Side-chain replacements in a nanobody against a bacterial glycosyltransferase

The nanobody covered a largely helical, hydrophobic patch on a glycosyltransferase from Pseudomonadota. Nothing here was measured; all structures and effects were predicted.

Target sequence: MKVAFFQPYLANWRIEFLEYFTDKFKSGEVIVYDGGFGGKNDTKSVSGNKARFSFKKLMSFSPVFKFKGQIYPFYFSPFLFFNLVKDMPDVVVTEGEINFINNISILFYCFIFNKKYVWWSLGKVRTRKKNIVNKFLDPIVDFLLLRASCVMARNTLAQSYYINEKGINASKVIVAPNSMNHHKVENFTEENRVKLLKTKKK

Starting nanobody: QVQLQESGGGLVQAGGSLRLSCAASGTVSRGDFMGWYRQAPGKEREFVATIYGSTITYYADSVKGRFTISRDNAKNTVYLQMNSLKPEDTAVYYCAVLRPLGNPLKYWGQGTQVTVSS

Co-folded model of the target and the binder:
């Protein structure tokens, strides 16, 4: 079984998770697509060549749209569909809401080739105001979310959001934190995870 | 609507060949994908091959180089030439028409059994 992760940007803390997952996923192959949109806030430039997973940097665009004081970054990797078809992964793990344009390509790939995708997300952004831009985007994001085979919620708050507000079957929603250093996981408390997710996007 | 009828399945020894046919009744446009999918006992249905138009083809890695998909638009028929068959190819093979803009989005045939003995 081949699993592909699409990351709009690839941060050091995500590398740790991907290395851990790859080490535990001995029955198959892992591919990581990097969109290259990463900010420098909490990331360092990463050489994916040191990792056990296969790594592909994709040509990508990140136009920014401003509307009523809100900034809407869009992430688009025009060759994502071609790379998916070339590599033919059985499962695609995608970033959720922020990656909706690329998720259209992922959905189309999964539709044609009878493959599955997994929605990996923080869930609800409580500080966003409802406006006409969100009114048009939310149905598109919801359509894509509802066709995911599984949701990897980054914490228990996100899990509750997908179950209770989006109506996703609880059996399809699992908790998978953003950072998966196994030496750190046992010391991580629920409050620290909640604080991290509220003060940091992702 | 579209109805699909597969034929050409059967029992064959490893290394042998079969040719599957699928006739579509109803309208199938050039904007539709026609393809083959298979399901082994206890497994989920998996992609085998698809054709878009008459020339654009995609194959699963497990069958690439051994299987060839083709389409006769005049007969509204899709074919799967299966060469160098392996026991792992044993499955029910389903023909499909996929309509990205349709309702329903997918049409399935009833399936034809392919059994490859070692």
């Amino acid at each position: 079984m081949k699993v592909a992760f699409f990351q709009p940007y690839l941060a050091n803390w995500r590398i740790e998770f991907l290395e851990y997952f790859t080490d535990k996923f001995k029955s198959g192959e892992v591919i990581v697509y990097d969109g290259g949109f990463g900010g420098k806030n909490d990331t360092k430039s990463v050489s994916g060549n040191k990792a056990r997973f296969s790594f592909k940097k994709l040509m990508s665009f990140s136009p920014v749209f401003k509307f009523k004081g809100q900034i809407y970054p869009f992430y688009f990797s025009p060759f994502l569909f071609f790379n998916l078809v070339k590599d033919m992964p059985d499962v695609v793990v995608t970033e959720g809401e922020i990656n909706f344009i690329n998720n259209i390509s992922i959905l189309f790939y999964c539709f044609i080739f009878n493959k599955k995708y997994v929605w990996w997300s923080l869930g609800k952004v409580r500080t966003r105001k409802k406006n006409i831009v969100n009114k048009f985007l939310d149905p598109i994001v919801d359509f894509l979310l509802l066709r995911a085979s599984c949701v990897m919620a980054r914490n228990t708050l996100a899990q509750s959001y997908y179950i209770n507000e989006k109506g996703i079957n609880a059996s399809k929603v699992i908790v998978a934190p953003n950072s998966m250093n196994h030496h750190k996981v046992e010391n991580f408390t629920e409050e620290n995870r909640v604080k991290l997710l509220k003060t940091k996007k992702k | 609507q579209v109805q699909l009828q597969e034929s050409g399945g059967g029992l064959v020894q490893a290394g042998g060949s079969l040719r599957l046919s699928c006739a579509a009744s109803g309208t199938v446009s050039r904007g539709d994908f026609m393809g083959w999918y298979r399901q082994a006992p206890g497994k989920e249905r998996e992609f085998v091959a698809t054709i878009y138009g008459s020339t654009i083809t995609y194959y699963a890695d497990s069958v690439k180089g051994r299987f060839t998909i083709s389409r006769d638009n005049a007969k509204n028929t899709v074919y799967l030439q299966m060469n160098s068959l392996k026991p792992e190819d044993t499955a029910v093979y389903y023909c499909a028409v996929l309509r990205p803009l349709g309702n329903p989005l997918k049409y399935w045939g009833q399936g034809t059994q392919v059994t490859v003995s070692s």

Numbering runs sequentially along each chain, without an antibody scheme. Initially, the binder's CDR loops covered target Val85, Phe108, Phe111, Ile112 and Phe113, while its framework reached target Asn114 and Lys116. Each candidate was made from, and compared with, the reference, meaning the best binder so far.

The first candidate had leucine in place of CDR3 Asn103, which had no steady target contact. The replacement seemed to leave predicted affinity about intact. Leucine found no partner either, and the starting design remained the reference.

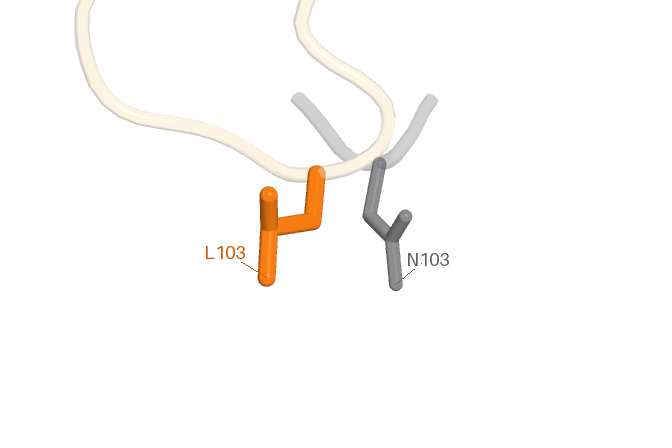
Leucine in place of Asn103, old side chain gray and new orange, with no target residue (blue in other close-ups) near enough to draw. In every panel, a dashed line is a polar contact in that particular model; a bond that most other predictions lack is treated as absent in the text.

Next came leucine in place of CDR1 Phe33, which touched target Phe108 and Ile112, and valine in place of CDR3 Pro100, which touched Phe108. So edited, the nanobody was predicted to bind more strongly, and it became the reference. Leu33 only grazed Ile112, while Val100 and binder Pro104 met target Phe111, from which binder Leu105 withdrew. Binder Asn103 and Lys106 gained hydrogen bonds to target Arg147 and the Phe111 backbone, respectively. Removing proline may have let CDR3 resettle, although neither replacement was tested alone.

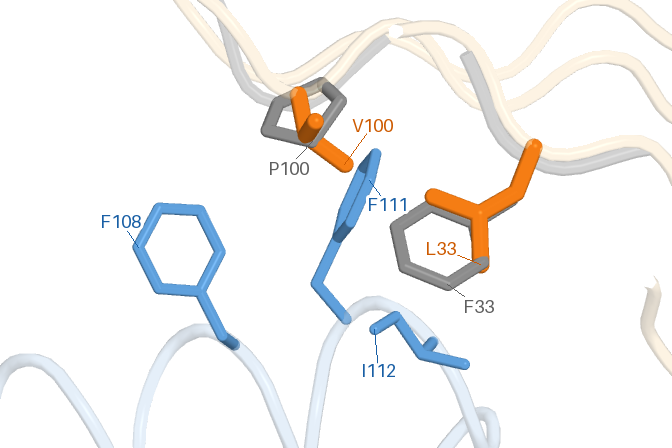
Leucine and valine in place of Phe33 and Pro100, with target Phe108, Phe111 and Ile112.

In CDR3, asparagine went in place of Arg99, which grazed target Phe111, and tyrosine in place of Lys106, which lay against Phe111 and hydrogen-bonded to its backbone and to target Asn114. The modelled hold became far looser. No reliable binding arrangement emerged, possibly because tyrosine could not reproduce lysine's bonds.

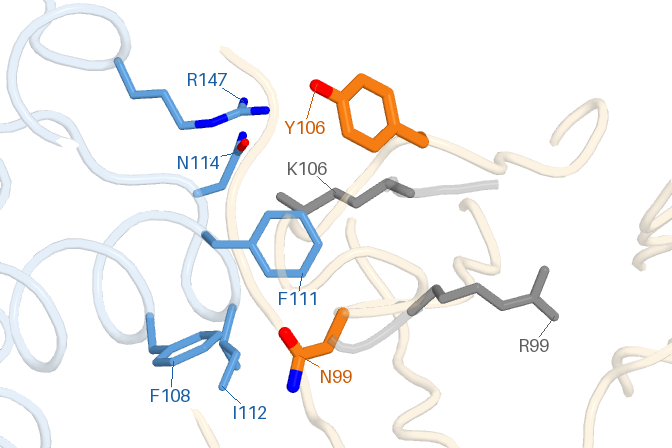
Asparagine and tyrosine in place of Arg99 and Lys106, with target Phe111 and Asn114.

Another CDR3 candidate had isoleucine in place of Leu98, which rested against target Phe111 and Ile112, and proline in place of Leu105, which grazed Phe111. It greatly underperformed the reference in predicted binding. Its placement was uncertain; branching near the backbone or proline's rigidity may have distorted the loop.

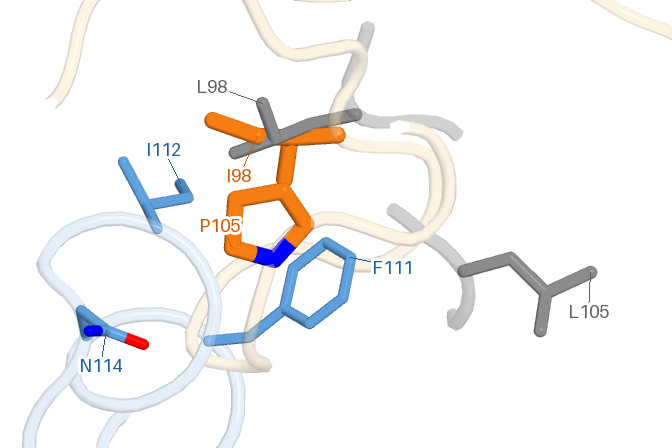
Isoleucine and proline in place of Leu98 and Leu105, with target Phe111 and Ile112.

Phenylalanine in place of Asn103, the partner of target Arg147, accompanied serine in place of Pro104, which touched target Phe111 and Phe143. The pair seemed to diminish predicted affinity. Phe103 reached target Leu107, Phe108 and Phe111, but Ser104 only brushed Phe111. The lost hydrogen bond and proline packing perhaps outweighed the gain.

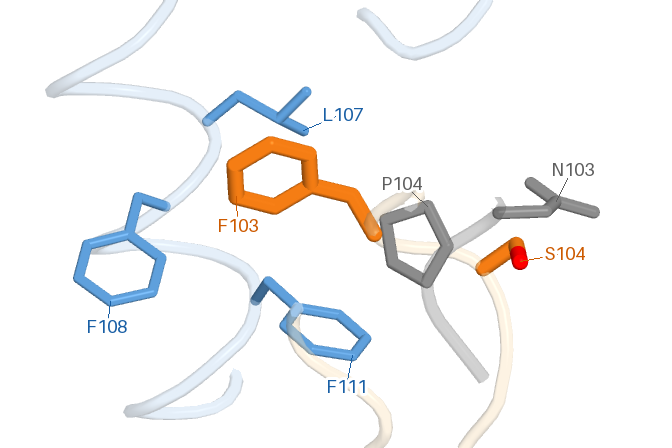
Phenylalanine and serine in place of Asn103 and Pro104, with target Leu107, Phe108 and Phe111.

Phenylalanine in place of CDR2 Tyr58, which contacted target Val85 and Phe113, was paired with tyrosine in place of Arg99, at the edge of target Phe111. With these replacements, much weaker binding was expected. The complex could not be modelled confidently, and the earlier contacts did not explain why.

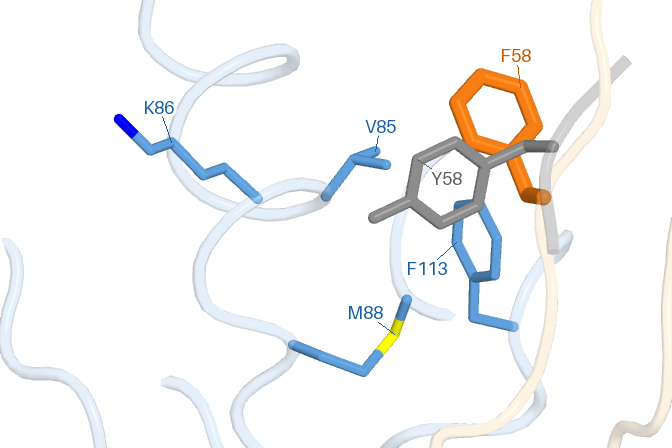
Phenylalanine in place of Tyr58, with target Val85 and Phe113.

Tryptophan went in place of CDR2 Thr50, which skimmed target Ile112, and glutamate in place of Asn103, which bonded to target Arg147. The computed hold was looser. Trp50 lay against target Ile112 and Phe113, but Glu103 formed no steady contact despite a charge complementary to Arg147. Binder Glu44 also lost a hydrogen bond to the target Lys201 backbone. The added packing apparently did not compensate.

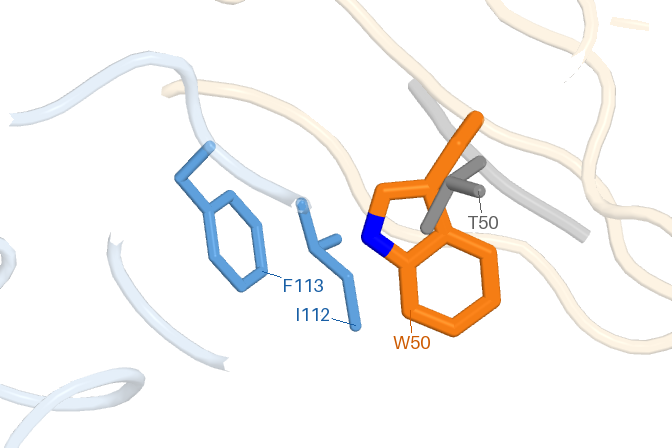
Tryptophan in place of Thr50, with target Ile112 and Phe113.

Valine in place of Leu98 and leucine in place of Lys106 altered two residues lying against target Phe111. This candidate fell far below the reference in predicted binding. It had no dependable pose, plausibly because valine has less reach and leucine's side chain cannot form hydrogen bonds.

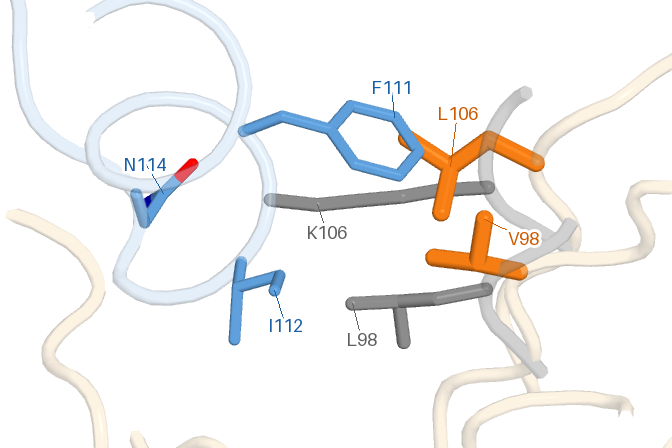
Valine and leucine in place of Leu98 and Lys106, with target Phe111, Ile112 and Asn114.

Methionine went in place of Leu33, which grazed target Ile112, and glutamine in place of Asn103, the partner of target Arg147. Predicted affinity seemed to drop sharply. No convincing complex formed, and the contacts did not explain so large a loss from such conservative changes.

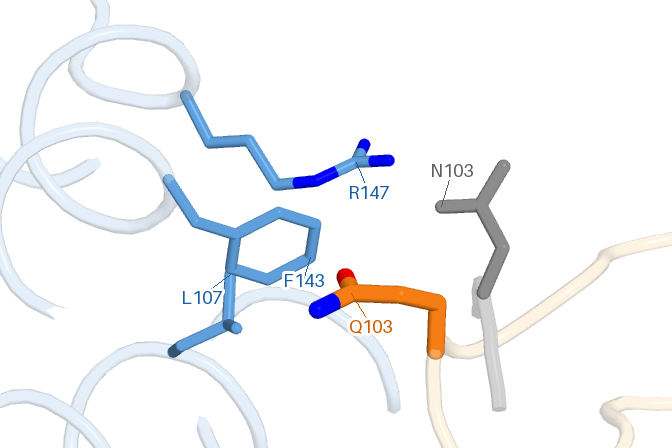
Glutamine in place of Asn103, with target Leu107, Phe143 and Arg147.

Serine in place of Asn103 and glutamate in place of Lys106 changed the residues hydrogen-bonded to target Arg147, Phe111 and Asn114. Edited this way, the nanobody was predicted to bind far less strongly. Its position was unresolved, perhaps because glutamate cannot donate lysine's hydrogen bonds.

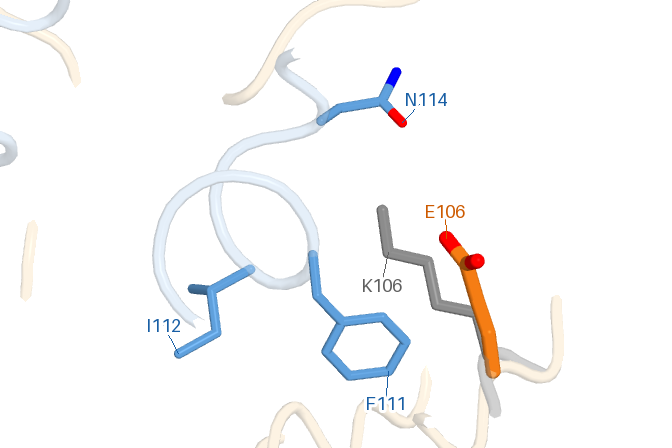
Glutamate in place of Lys106, with target Phe111, Ile112 and Asn114.

Phenylalanine in place of Tyr58, beside target Val85 and Phe113, was combined with aspartate in place of Leu98, beside target Phe111 and Ile112. This left the predicted hold far looser, without a trustworthy pose. Burying a charge among hydrophobic residues was probably costly, though losing the tyrosine hydroxyl may also have mattered.

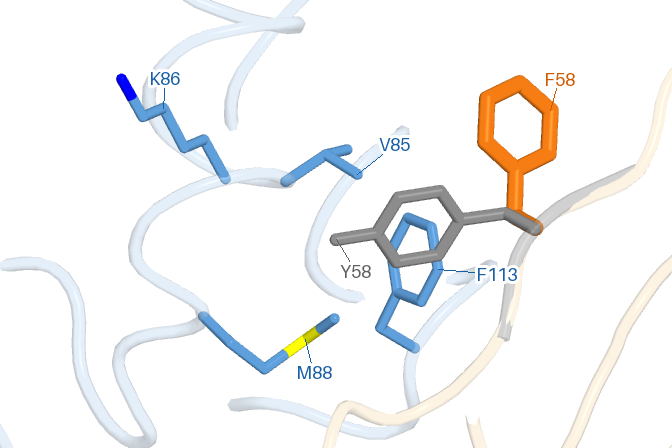
Phenylalanine in place of Tyr58, with target Val85, Lys86, Met88 and Phe113.

Phenylalanine went in place of Val100 and serine in place of Lys106, both of which contacted target Phe111. The pair substantially underperformed the reference in computed binding, and no clear interface emerged. The ring may have crowded the site, or serine may have been too short to reach lysine's partners.

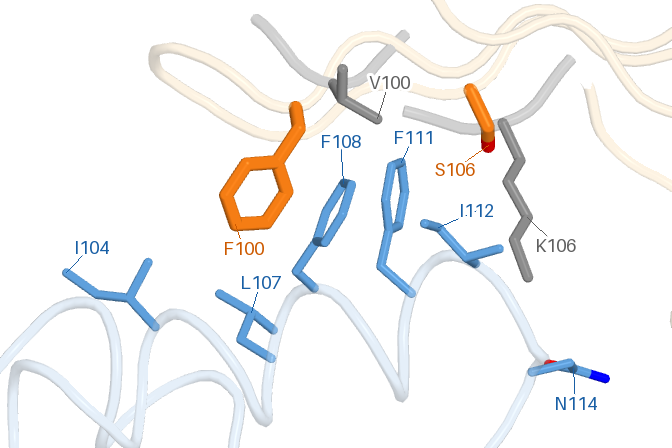
Phenylalanine and serine in place of Val100 and Lys106, with target Phe108, Phe111 and Asn114.

Alanine in place of Asn103, bonded to target Arg147, accompanied glutamine in place of Lys106, bonded to target Phe111 and Asn114. Together they seemed to diminish predicted affinity greatly, leaving the pose uncertain. Glutamine can donate hydrogen bonds, so lysine's length or charge may have mattered, although alanine's effect was not separated.

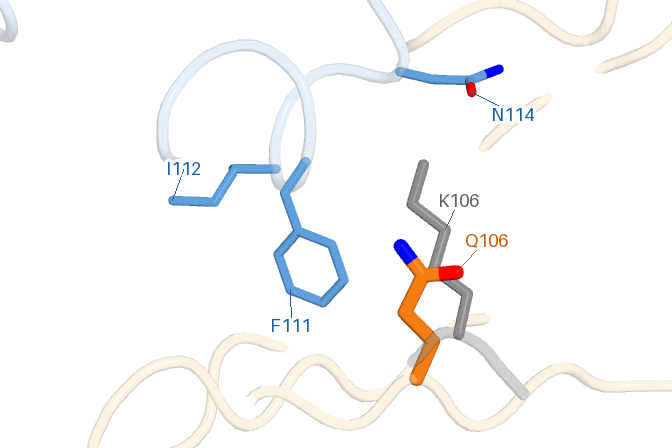
Glutamine in place of Lys106, with target Phe111, Ile112 and Asn114.

Tryptophan was tried in place of Leu105, which lightly touched target Phe111. With this replacement, weaker binding was predicted. Tryptophan made equally little contact. Binder Val100 and Leu101 gained packing against target Phe108, but hydrogen bonds to target Arg147, Asn114 and Lys201 disappeared, suggesting that the bulk shifted the interface unfavorably.

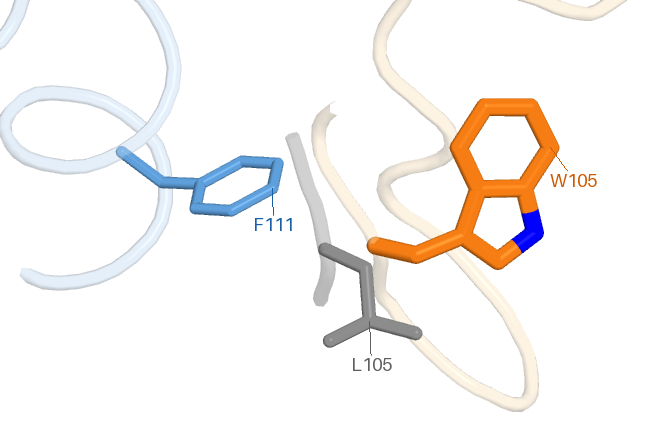
Tryptophan in place of Leu105, with target Phe111.

Asparagine went in place of Thr50, which skimmed target Ile112, and proline in place of Leu98, which covered target Phe111 and Ile112. The modelled hold was much looser, with no settled arrangement. Proline probably sacrificed leucine's packing and strained the base of CDR3, though asparagine could have contributed.

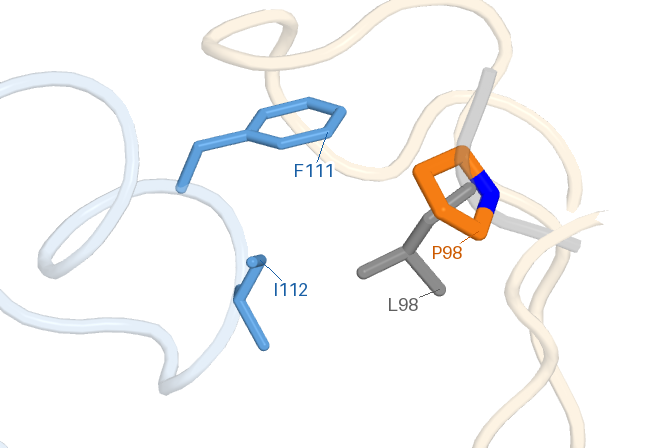
Proline in place of Leu98, with target Phe111 and Ile112.

Phenylalanine was tried in place of Pro104, which touched target Phe111 and Phe143. It outperformed the reference in predicted binding and was carried forward. The ring kept both contacts and added target Leu107 and Phe108, while binder Val100 also gained Phe108. Broader hydrophobic coverage apparently outweighed the lost bond between the binder's Asn103 side chain and target Arg147.

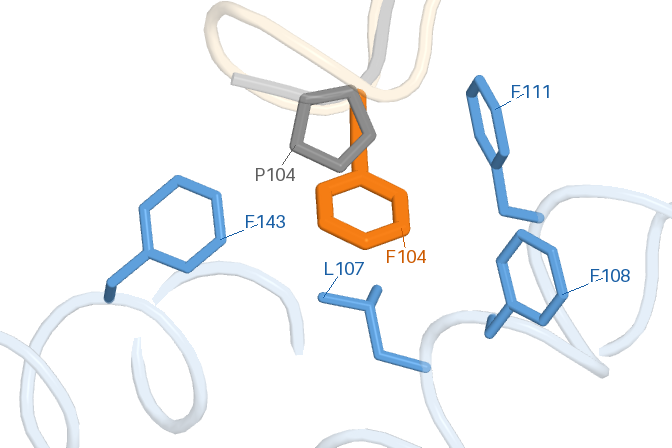
Phenylalanine in place of Pro104, with target Leu107, Phe108, Phe111 and Phe143.

Isoleucine in place of Tyr58, then against target Phe113, came with tyrosine in place of Arg99, which grazed target Phe111. These seemed to reduce predicted affinity. The nanobody adopted a different pose, with Ile58 against target Lys66, Gly69, Gln70 and Ile71, and Tyr99 against target Ile98. Either original residue may have helped maintain the earlier orientation.

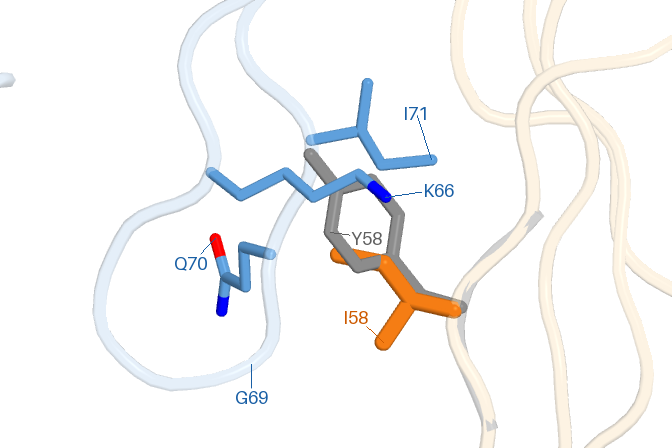
Isoleucine in place of Tyr58, with target Lys66, Gly69, Gln70 and Ile71.

Phenylalanine went in place of Leu33, which grazed target Ile112, and leucine in place of Asn103, whose backbone then bonded to target Arg147. So edited, the nanobody was expected to bind more strongly, and it became the reference. Phe33 regained target Phe108 and Ile112, and Leu103 met target Phe143; either could explain the gain. Leu103 had found no partner in the first candidate, so its contact probably depended on the remodelled CDR3.

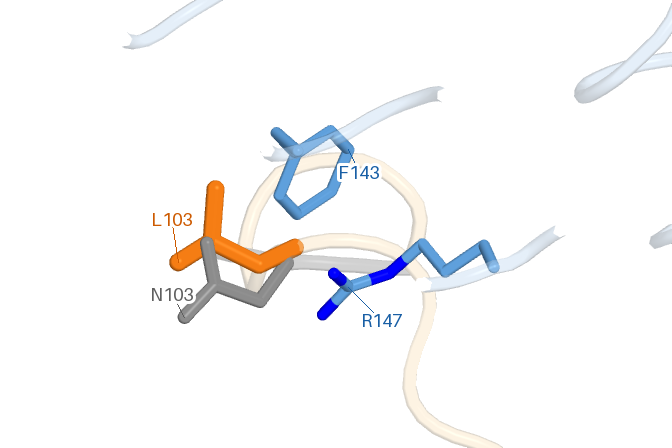
Leucine in place of Asn103, with target Phe143 and Arg147.

This candidate was the best overall, differing from the start by Val100, Leu103 and Phe104. Its predicted binding was far better than the starting design's, with moderate confidence in the interface.

Final nanobody: QVQLQESGGGLVQAGGSLRLSCAASGTVSRGDFMGWYRQAPGKEREFVATIYGSTITYYADSVKGRFTISRDNAKNTVYLQMNSLKPEDTAVYYCAVLRVLGLFLKYWGQGTQVTVSS

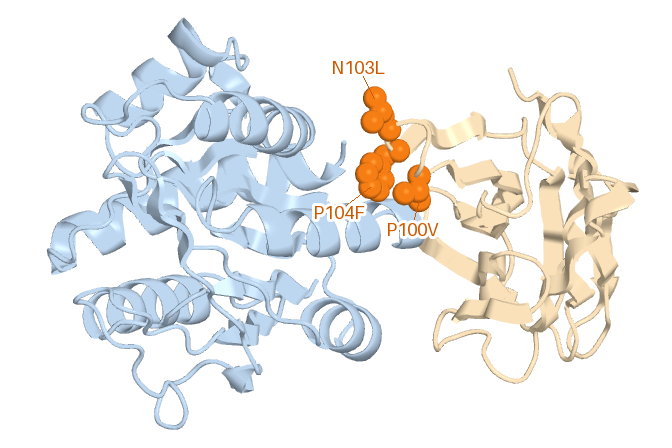
The final complex, target pale blue and binder pale orange, with side chains that differ from the start as orange spheres.

Overall, the predictions favored hydrophobic coverage of target Leu107, Phe108, Phe111, Ile112 and Phe143, supplied by aromatic rings at binder positions 33 and 104 and aliphatic side chains at 98, 100 and 103. Binder Phe47 and Tyr58 covered target Phe113. Polar anchoring came from binder Tyr37, bonded to the target Ile112 backbone, the binder Arg45 backbone, bonded to target Asn114, and binder Lys106, bonded to both Asn114 and the Phe111 backbone.

The predictions also favored keeping binder Tyr58, Leu98, Arg99 and Lys106: every candidate that altered one fared worse, although all carried paired replacements. They disfavored tryptophan at binder position 105 and, in the pairs tried, aromatic rings at 50, 100 and 103. Added bulk most clearly helped at 104, where one ring could span the target's hydrophobic cluster.